# Reading a nanobody interface on endoribonuclease L-PSP

A glutamate sits on a helix of our target, endoribonuclease L-PSP from Pseudomonadota, within the surface covered by a 121-residue nanobody. All structures and binding changes described here are computed, and none was measured in the lab.

Target sequence: MSIKRFNSNSRLSGAVTFGELVFLSGQVPGDSRDAAGQTAEVLAKIDGLLAEAGSDKDHLLSATIYLSDIGRDFAAMNEVWSQWLSPDMAPTRTTLQAQLARPEVLVEITVIATRR

Starting nanobody: EVQLVESGGGVVQPGGSLRLSCAASGFTINLYYMSWVRQAPGKGPEWVSYIAGTIGYTRYADSVKGRFTISRDNSKNTLYLQMNSLRPEDTALYYCAKPKSWFNDEDFDLSSQGTLVTVSS

Predicted complex (target, then binder):
């Protein structure tokens, strides 16, 4: 099995495949100022990266969701996450609070998937 | 490969309406940030609106909020911009755009021809 790398720079790859497994770097939002909008932006980036790696959101295995303020933002994030998922296709999931790289970043998500 | 073809521009009076279309081929539009970007004479490109991902999240520049509506028809792989209450300052060449790079989602490929909107006083 070979390692393939997608959307790489000198520090990281957006996606890496090894056999049937697909690993994404943590995705951060664009310019939206609230958790719902930032979650939607992050999930749109995940949609595109999964597609380029031969996968999609119906082939997720695991997701880790980081919130800068879980008490404030869990419900808004979770509503958008639930809207994004197809019925009966939820991955394993961990959601936790963490200090993210910039103060305006409220949500970061990384996923592991399988290829279609 | 990837092609974007804009249409629906024209000349319109202030207060009028136009609907722009963007036919996409070579990729599935609902998996990406799809944007409208405009360039007025003598000015740099200005982001207008986007619709993003399978969820279809939308945002608008303050200058067009409440007047313009971005939408798409995924079965036709086509992006739309409904422009209402047009003003002379909306005069520009309008492009639909896919991000050039995954790392820079504000870096747009404007290599298509665009469609010209002229709002004449």
């Amino acid at each position: 099995m070979s390692i393939k790398r997608f959307n790489s720079n000198s520090r990281l790859s957006g996606a890496v495949t090894f056999g049937e497994l697909v690993f994404l770097s943590g995705q951060v939002p664009g310019d939206s100022r609230d958790a719902a909008g930032q979650t939607a932006e992050v999930l749109a980036k995940i949609d595109g990266l999964l597609a380029e790696a031969g996968s999609d959101k119906d082939h997720l295995l695991s997701a880790t969701i980081y919130l800068s303020d879980i008490g404030r933002d869990f419900a808004a994030m979770n509503e958008v996450w639930s809207q994004w998922l197809s019925p009966d296709m939820a991955p394993t999931r961990t959601t936790l609070q963490a200090q993210l790289a910039r103060p305006e970043v409220l949500v970061e998500i990384t996923v592991i998937a399988t290829r279609r | 490969e990837v092609q974007l073809v804009e249409s629906g521009g024209g000349v319109v009076q202030p207060g009028g309406s136009l609907r722009l279309s963007c036919a996409a081929s070579g990729f599935t539009i609902n998996l990406y940030y799809m944007s409208w970007v405009r360039q007025a004479p003598g000015k740099g490109p200005e982001w207008v609106s986007y619709i993003a991902g399978t969820i279809g999240y939308t945002r608008y520049a303050d200058s067009v909020k409440g007047r313009f509506t971005i939408s798409r028809d995924n079965s036709k792989n086509t992006l739309y911009l409904q422009m209402n209450s047009l003003r002379p300052e909306d005069t520009a060449l309008y492009y639909c755009a896919k991000p050039k790079s995954w790392f820079n989602d504000e870096d747009f490929d404007l290599s298509s021809q665009g469609t010209l909107v002229t709002v004449s006083s």

Residues are numbered sequentially along each chain, without an antibody numbering scheme. Substitutions are always in the binder, and each variant is built from and compared with the reference, the best design so far.

## 1. A52Y

Binder A52 only grazes target A44. How would you describe the impact of A52Y on binding? Strongly negative, the prediction says.

The variant has no reliable modelled pose. A tyrosine may simply be too large for a position so close to the target helix.

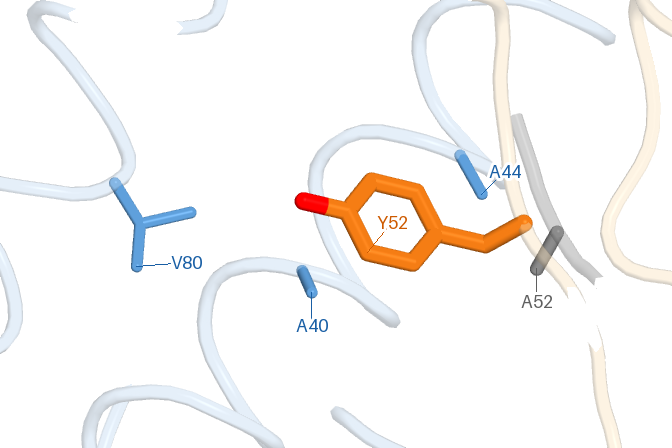
A52Y near target A40, A44 and V80, with the old side chain gray, the new one orange and target residues blue. The close-ups each come from a single predicted structure, whose polar contacts are dashed; the text counts only contacts that most of the models share.

## 2. W102P

Binder W102, in the third binding loop, rests against target N7 and L49. Is W102P expected to enhance or reduce affinity? It is expected to enhance it, and this variant becomes the reference.

Proline lies against target G48, L49 and E52, while binder Y32 also gains contact with target G48. The compact ring probably lets the loop settle along the helix.

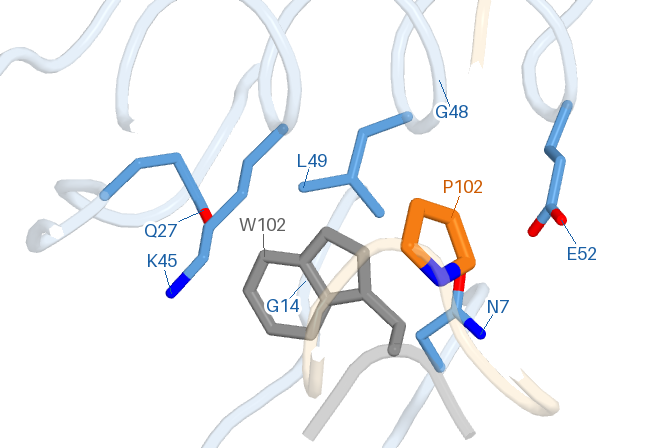
W102P with target N7, G48, L49 and E52.

## 3. P102Y

Binder P102 now covers target G48, L49 and E52. With P102Y, would the binder hold on more firmly? No, less firmly, as modelled, so proline stays.

Tyrosine touches target K45 and L49. Binder K98 gains a salt bridge to target E52, and binder F103 trades target G14 for S8. With both tyrosine and tryptophan trailing proline, this spot seems ill suited to large aromatics.

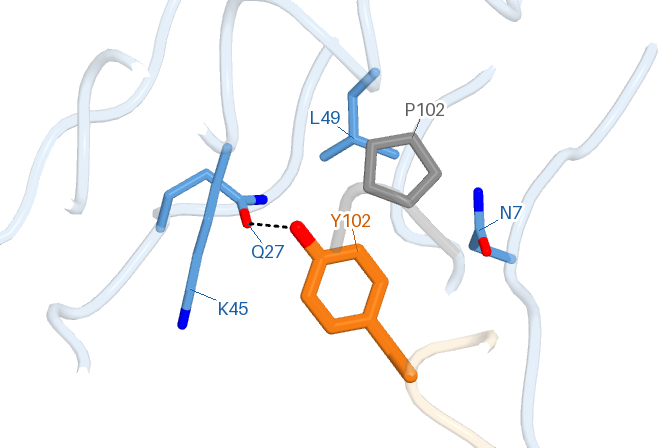
P102Y near target K45 and L49, with the old binder laid onto the new pose.

## 4. Y57N+E106G

Binder Y57 hydrogen-bonds to target S32 and lies over G37, A40 and E41, while binder E106 sits near the like-charged target D31. What impact would Y57N+E106G have on binding? A very negative one is predicted.

No dependable pose emerges. Losing the tyrosine's broad contact may outweigh any relief from charge repulsion, but the two effects cannot be separated.

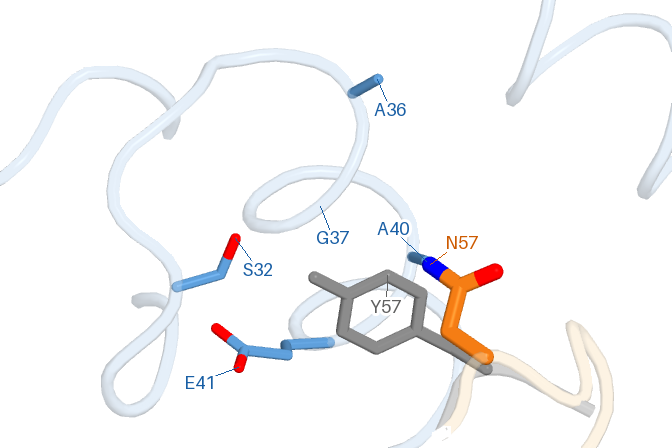
Y57N near target S32, G37, A40 and E41, with the variant laid onto the reference pose.

## 5. L31N+F103E

Binder L31 shares a backbone-to-backbone hydrogen bond with target G48, and binder F103 touches target L12, G14 and Q27. Should L31N+F103E raise or lower affinity? It is expected to raise it, and both substitutions enter the reference.

Binder N31 keeps the backbone bond and adds contact with target A51. Binder E103 hydrogen-bonds to target N7, leans on L49 and bonds through its backbone to K45. These added polar contacts plausibly help, though neither substitution can claim the gain alone.

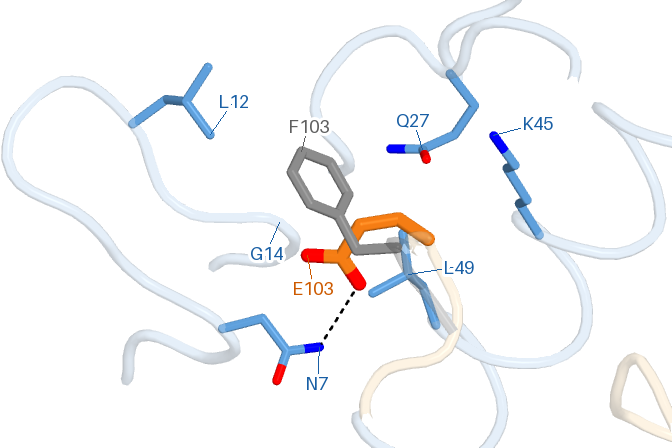
F103E among target N7, L12, G14, Q27, K45 and L49.

## 6. Y50H

Binder Y50 hydrogen-bonds to target E41, the helical glutamate. Would Y50H give a firmer hold? No, the predicted hold is far weaker.

Histidine makes no lasting contact with the target. It can donate a hydrogen bond, but is probably too short to deliver one here.

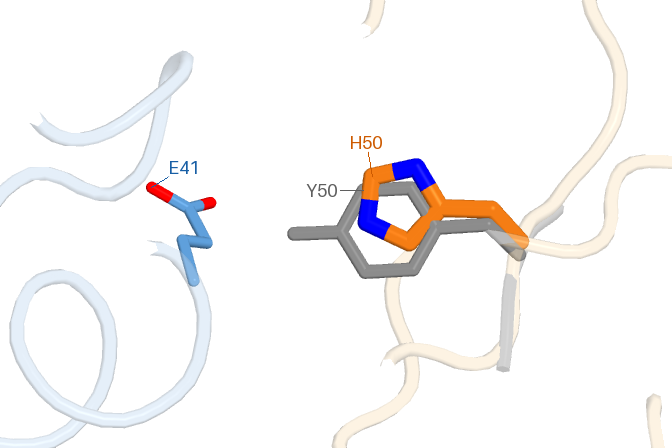
Y50H beside target E41.

## 7. Y50L

The reference retains binder Y50 and its bond to target E41. How would Y50L affect binding? Very negatively, by the computation.

Leucine finds no steady partner, and binder E103 loses its bond to target N7. Hydrophobic bulk apparently cannot replace a well-placed hydroxyl.

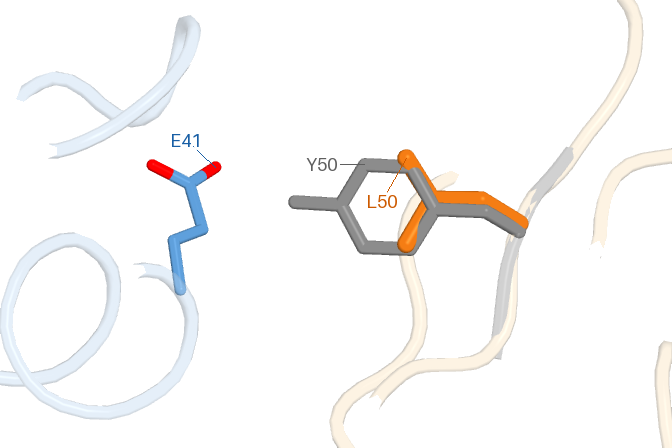
Y50L beside target E41.

## 8. N31L+P102W

Binder N31 contacts target G48 and A51, and binder P102 meets target G48, L49 and E52. Is N31L+P102W, which restores two starting residues, affinity-enhancing or affinity-reducing? It is expected to be sharply reducing.

Leucine keeps only the backbone bond to target G48. Tryptophan touches target N7 and L12 and bonds to the N7 backbone, while binder E103 loses its contacts with target N7, K45 and L49. The large ring may displace its neighbour, although leucine could share the blame.

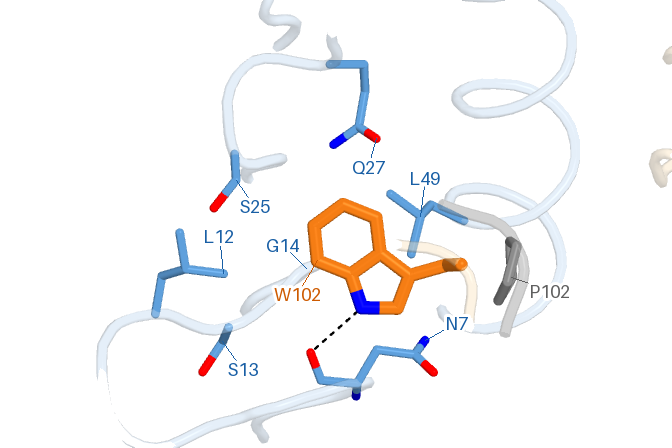
P102W with target N7, L12 and L49.

## 9. D105P

Binder D105 merely brushes target G30 and K45. With D105P, would the binder grip more firmly? Yes, the modelled grip is firmer, and the substitution is carried forward.

Proline rests against target K45. Its nonpolar ring may suit the lysine's hydrocarbon stem, and its restricted backbone may steady the loop.

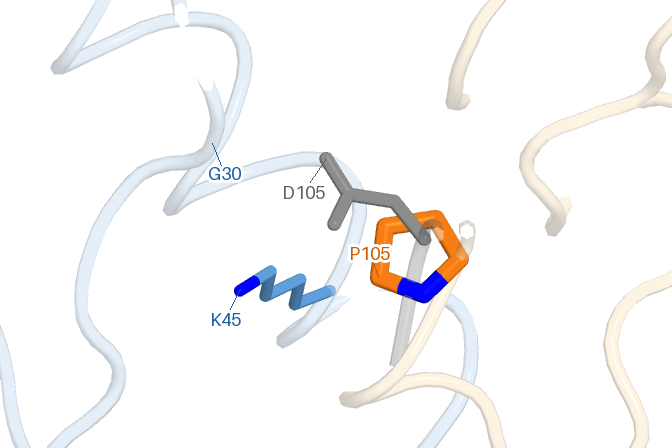
D105P near target G30 and K45.

## 10. Y32H+R59Q

Binder Y32 lies against target G48 and E52, and binder R59 against target D31. How would you rate the effect of Y32H+R59Q on binding? The computed effect is strongly negative.

Histidine just skims target G48, and glutamine hardly reaches target S32. Binder P102 shifts from target G48 and E52 to K45, and binder E103 loses its backbone bond to that lysine. Weaker support at either substituted position may unsettle the third loop.

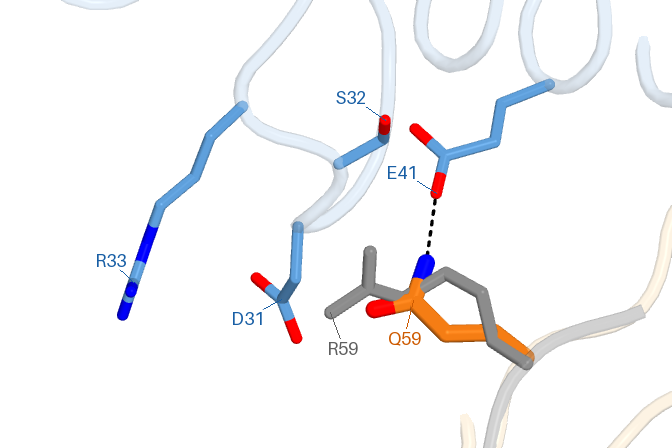
R59Q near target D31, S32, R33 and E41.

## 11. Y32K+R59W

Again binder Y32 starts on target G48 and E52, and binder R59 on target D31. Should Y32K+R59W increase or decrease affinity? A large decrease is expected.

The binder cannot be placed with confidence, so contacts offer no explanation. Like the previous pair, this one removes both a tyrosine from the helix face and a positive charge from beside an aspartate, and either loss could matter.

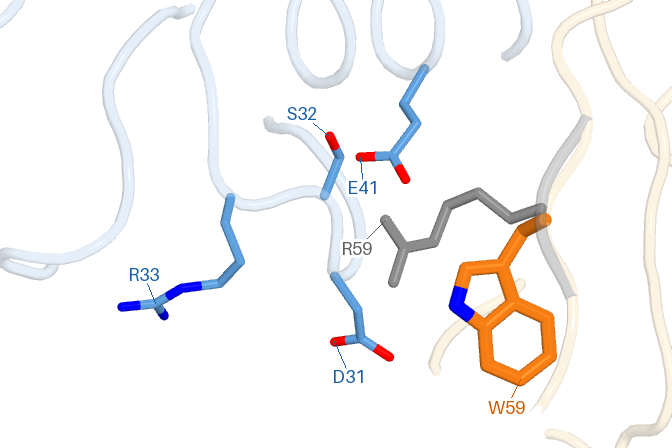
R59W near target D31 and S32, with the variant laid onto the reference pose.

## 12. Y57R+R59Y

Binder Y57 spans target S32, G37, A40 and E41, while binder R59 meets target D31. Would exchanging them, as Y57R+R59Y, tighten the hold? No, it is predicted to loosen greatly.

The resulting pose is uncertain. The binder's composition is unchanged, which suggests that the placement of ring and charge is what counts.

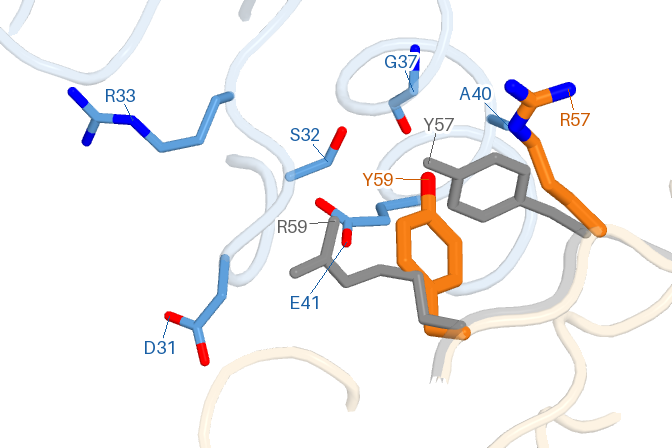
Y57R+R59Y near target D31, S32, G37, A40 and E41, with the variant laid onto the reference pose.

## 13. Y33H

Binder Y33 hydrogen-bonds to the backbone of target E41 and nestles against E41, A44 and K45. What does Y33H do to binding? It weakens it severely in the prediction.

Histidine makes only glancing contact with all three, and a new bond from binder E103 to target Q27 does not compensate. The smaller ring probably lacks the reach to both pack and bond.

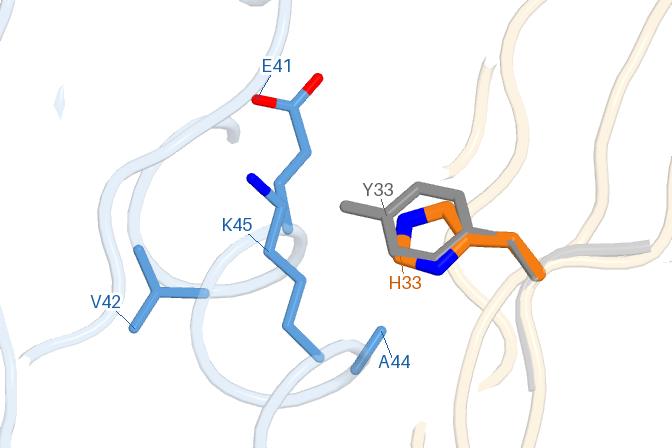
Y33H against target E41, V42, A44 and K45.

## 14. Y50D

Binder Y50 still offers its hydroxyl to target E41. Is Y50D likely to enhance or reduce affinity? It is expected to reduce it greatly.

Aspartate has no stable target contact. Binder Y33 loses target K45, binder P102 moves from target G48 and L49 to K45, and binder E103 forms a salt bridge with that lysine. Charge repulsion may contribute, but all three replacements at position 50 lose the bond to target E41, making that the likelier common cause.

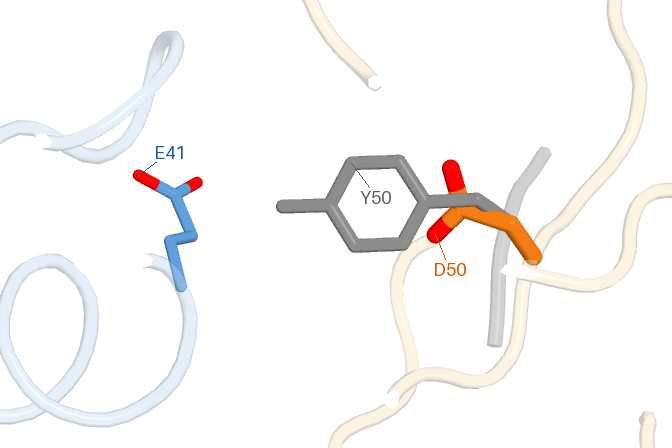
Y50D beside target E41.

## 15. N31L+N104G

Binder N31 bonds to target G48 and touches A51, whereas binder N104 has no consistent target partner. With N31L+N104G, would the binder hold more tightly? No, much less tightly, as computed.

Leucine retains the backbone bond without touching target A51, and glycine remains unengaged. Binder Y32 loses target E52, and binder P102 loses target G48 and E52. Leucine may fit poorly or glycine may loosen the loop, and this pair cannot tell us which.

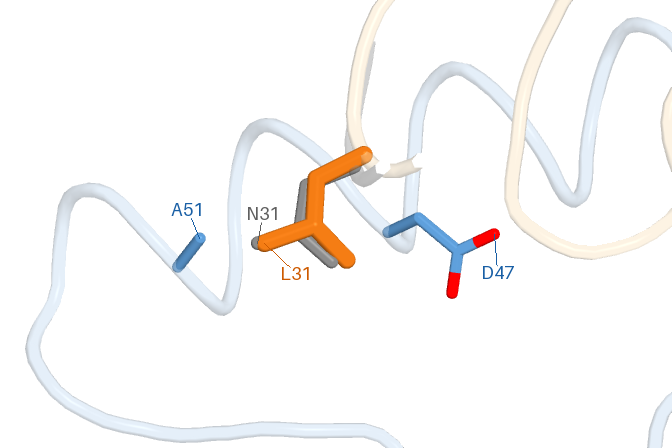
N31L near target D47 and A51.

## 16. Y32F+I55F

Binder Y32 covers target G48 and E52, and binder I55 meets target Q83 and W84 on another helix. How would you describe the impact of Y32F+I55F? Predicted binding is far worse.

There is no trustworthy pose to explain why. The missing hydroxyl at position 32 could matter, as could crowding by the larger ring at position 55.

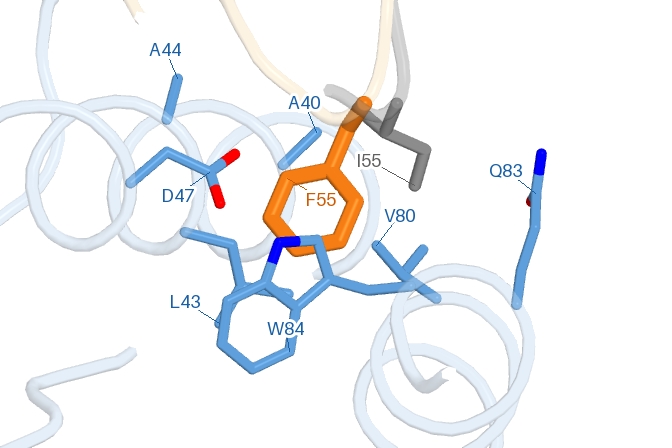
I55F near target V80, Q83 and W84, with the variant laid onto the reference pose.

## What the target wants from a binder

The best design of the series carries L31N+W102P+F103E+D105P. It is predicted to bind far better than the start, with a confidently modelled interface.

Final nanobody: EVQLVESGGGVVQPGGSLRLSCAASGFTINNYYMSWVRQAPGKGPEWVSYIAGTIGYTRYADSVKGRFTISRDNSKNTLYLQMNSLRPEDTALYYCAKPKSPENPEDFDLSSQGTLVTVSS

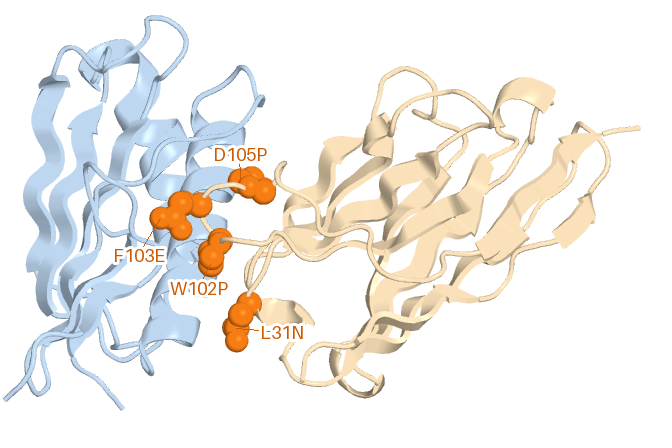
The final complex, with the target pale blue, the binder pale orange and side chains that differ from the start as orange spheres.

The predictions favor tyrosines at binder positions 33, 50 and 57, gathered around target E41. Y50 bonds to the glutamate, Y33 bonds to its backbone, and Y57 covers it while bonding to target S32. Single substitutions support the first two, whereas the evidence for Y57 comes only from pairs.

Farther along the helix, they favor a compact proline at binder position 102 against target G48, L49 and E52, and another at 105 against target K45. Binder N31 and E103 are favored as a pair. In the final model, E103 keeps its contacts with target K45 and L49, though not its bond to N7.

Binder T54, never varied, hydrogen-bonds to target D47, K57 and W84, which suggests a place for a small polar side chain. Aromatic Y32, aliphatic I55 and positively charged R59 complete the binder's contact surface and seem worth keeping, though each is changed only in pairs.

The predictions argue against a bulky ring at binder position 52, large aromatics at 102, and shorter side chains in place of the tyrosines that reach the target's glutamate.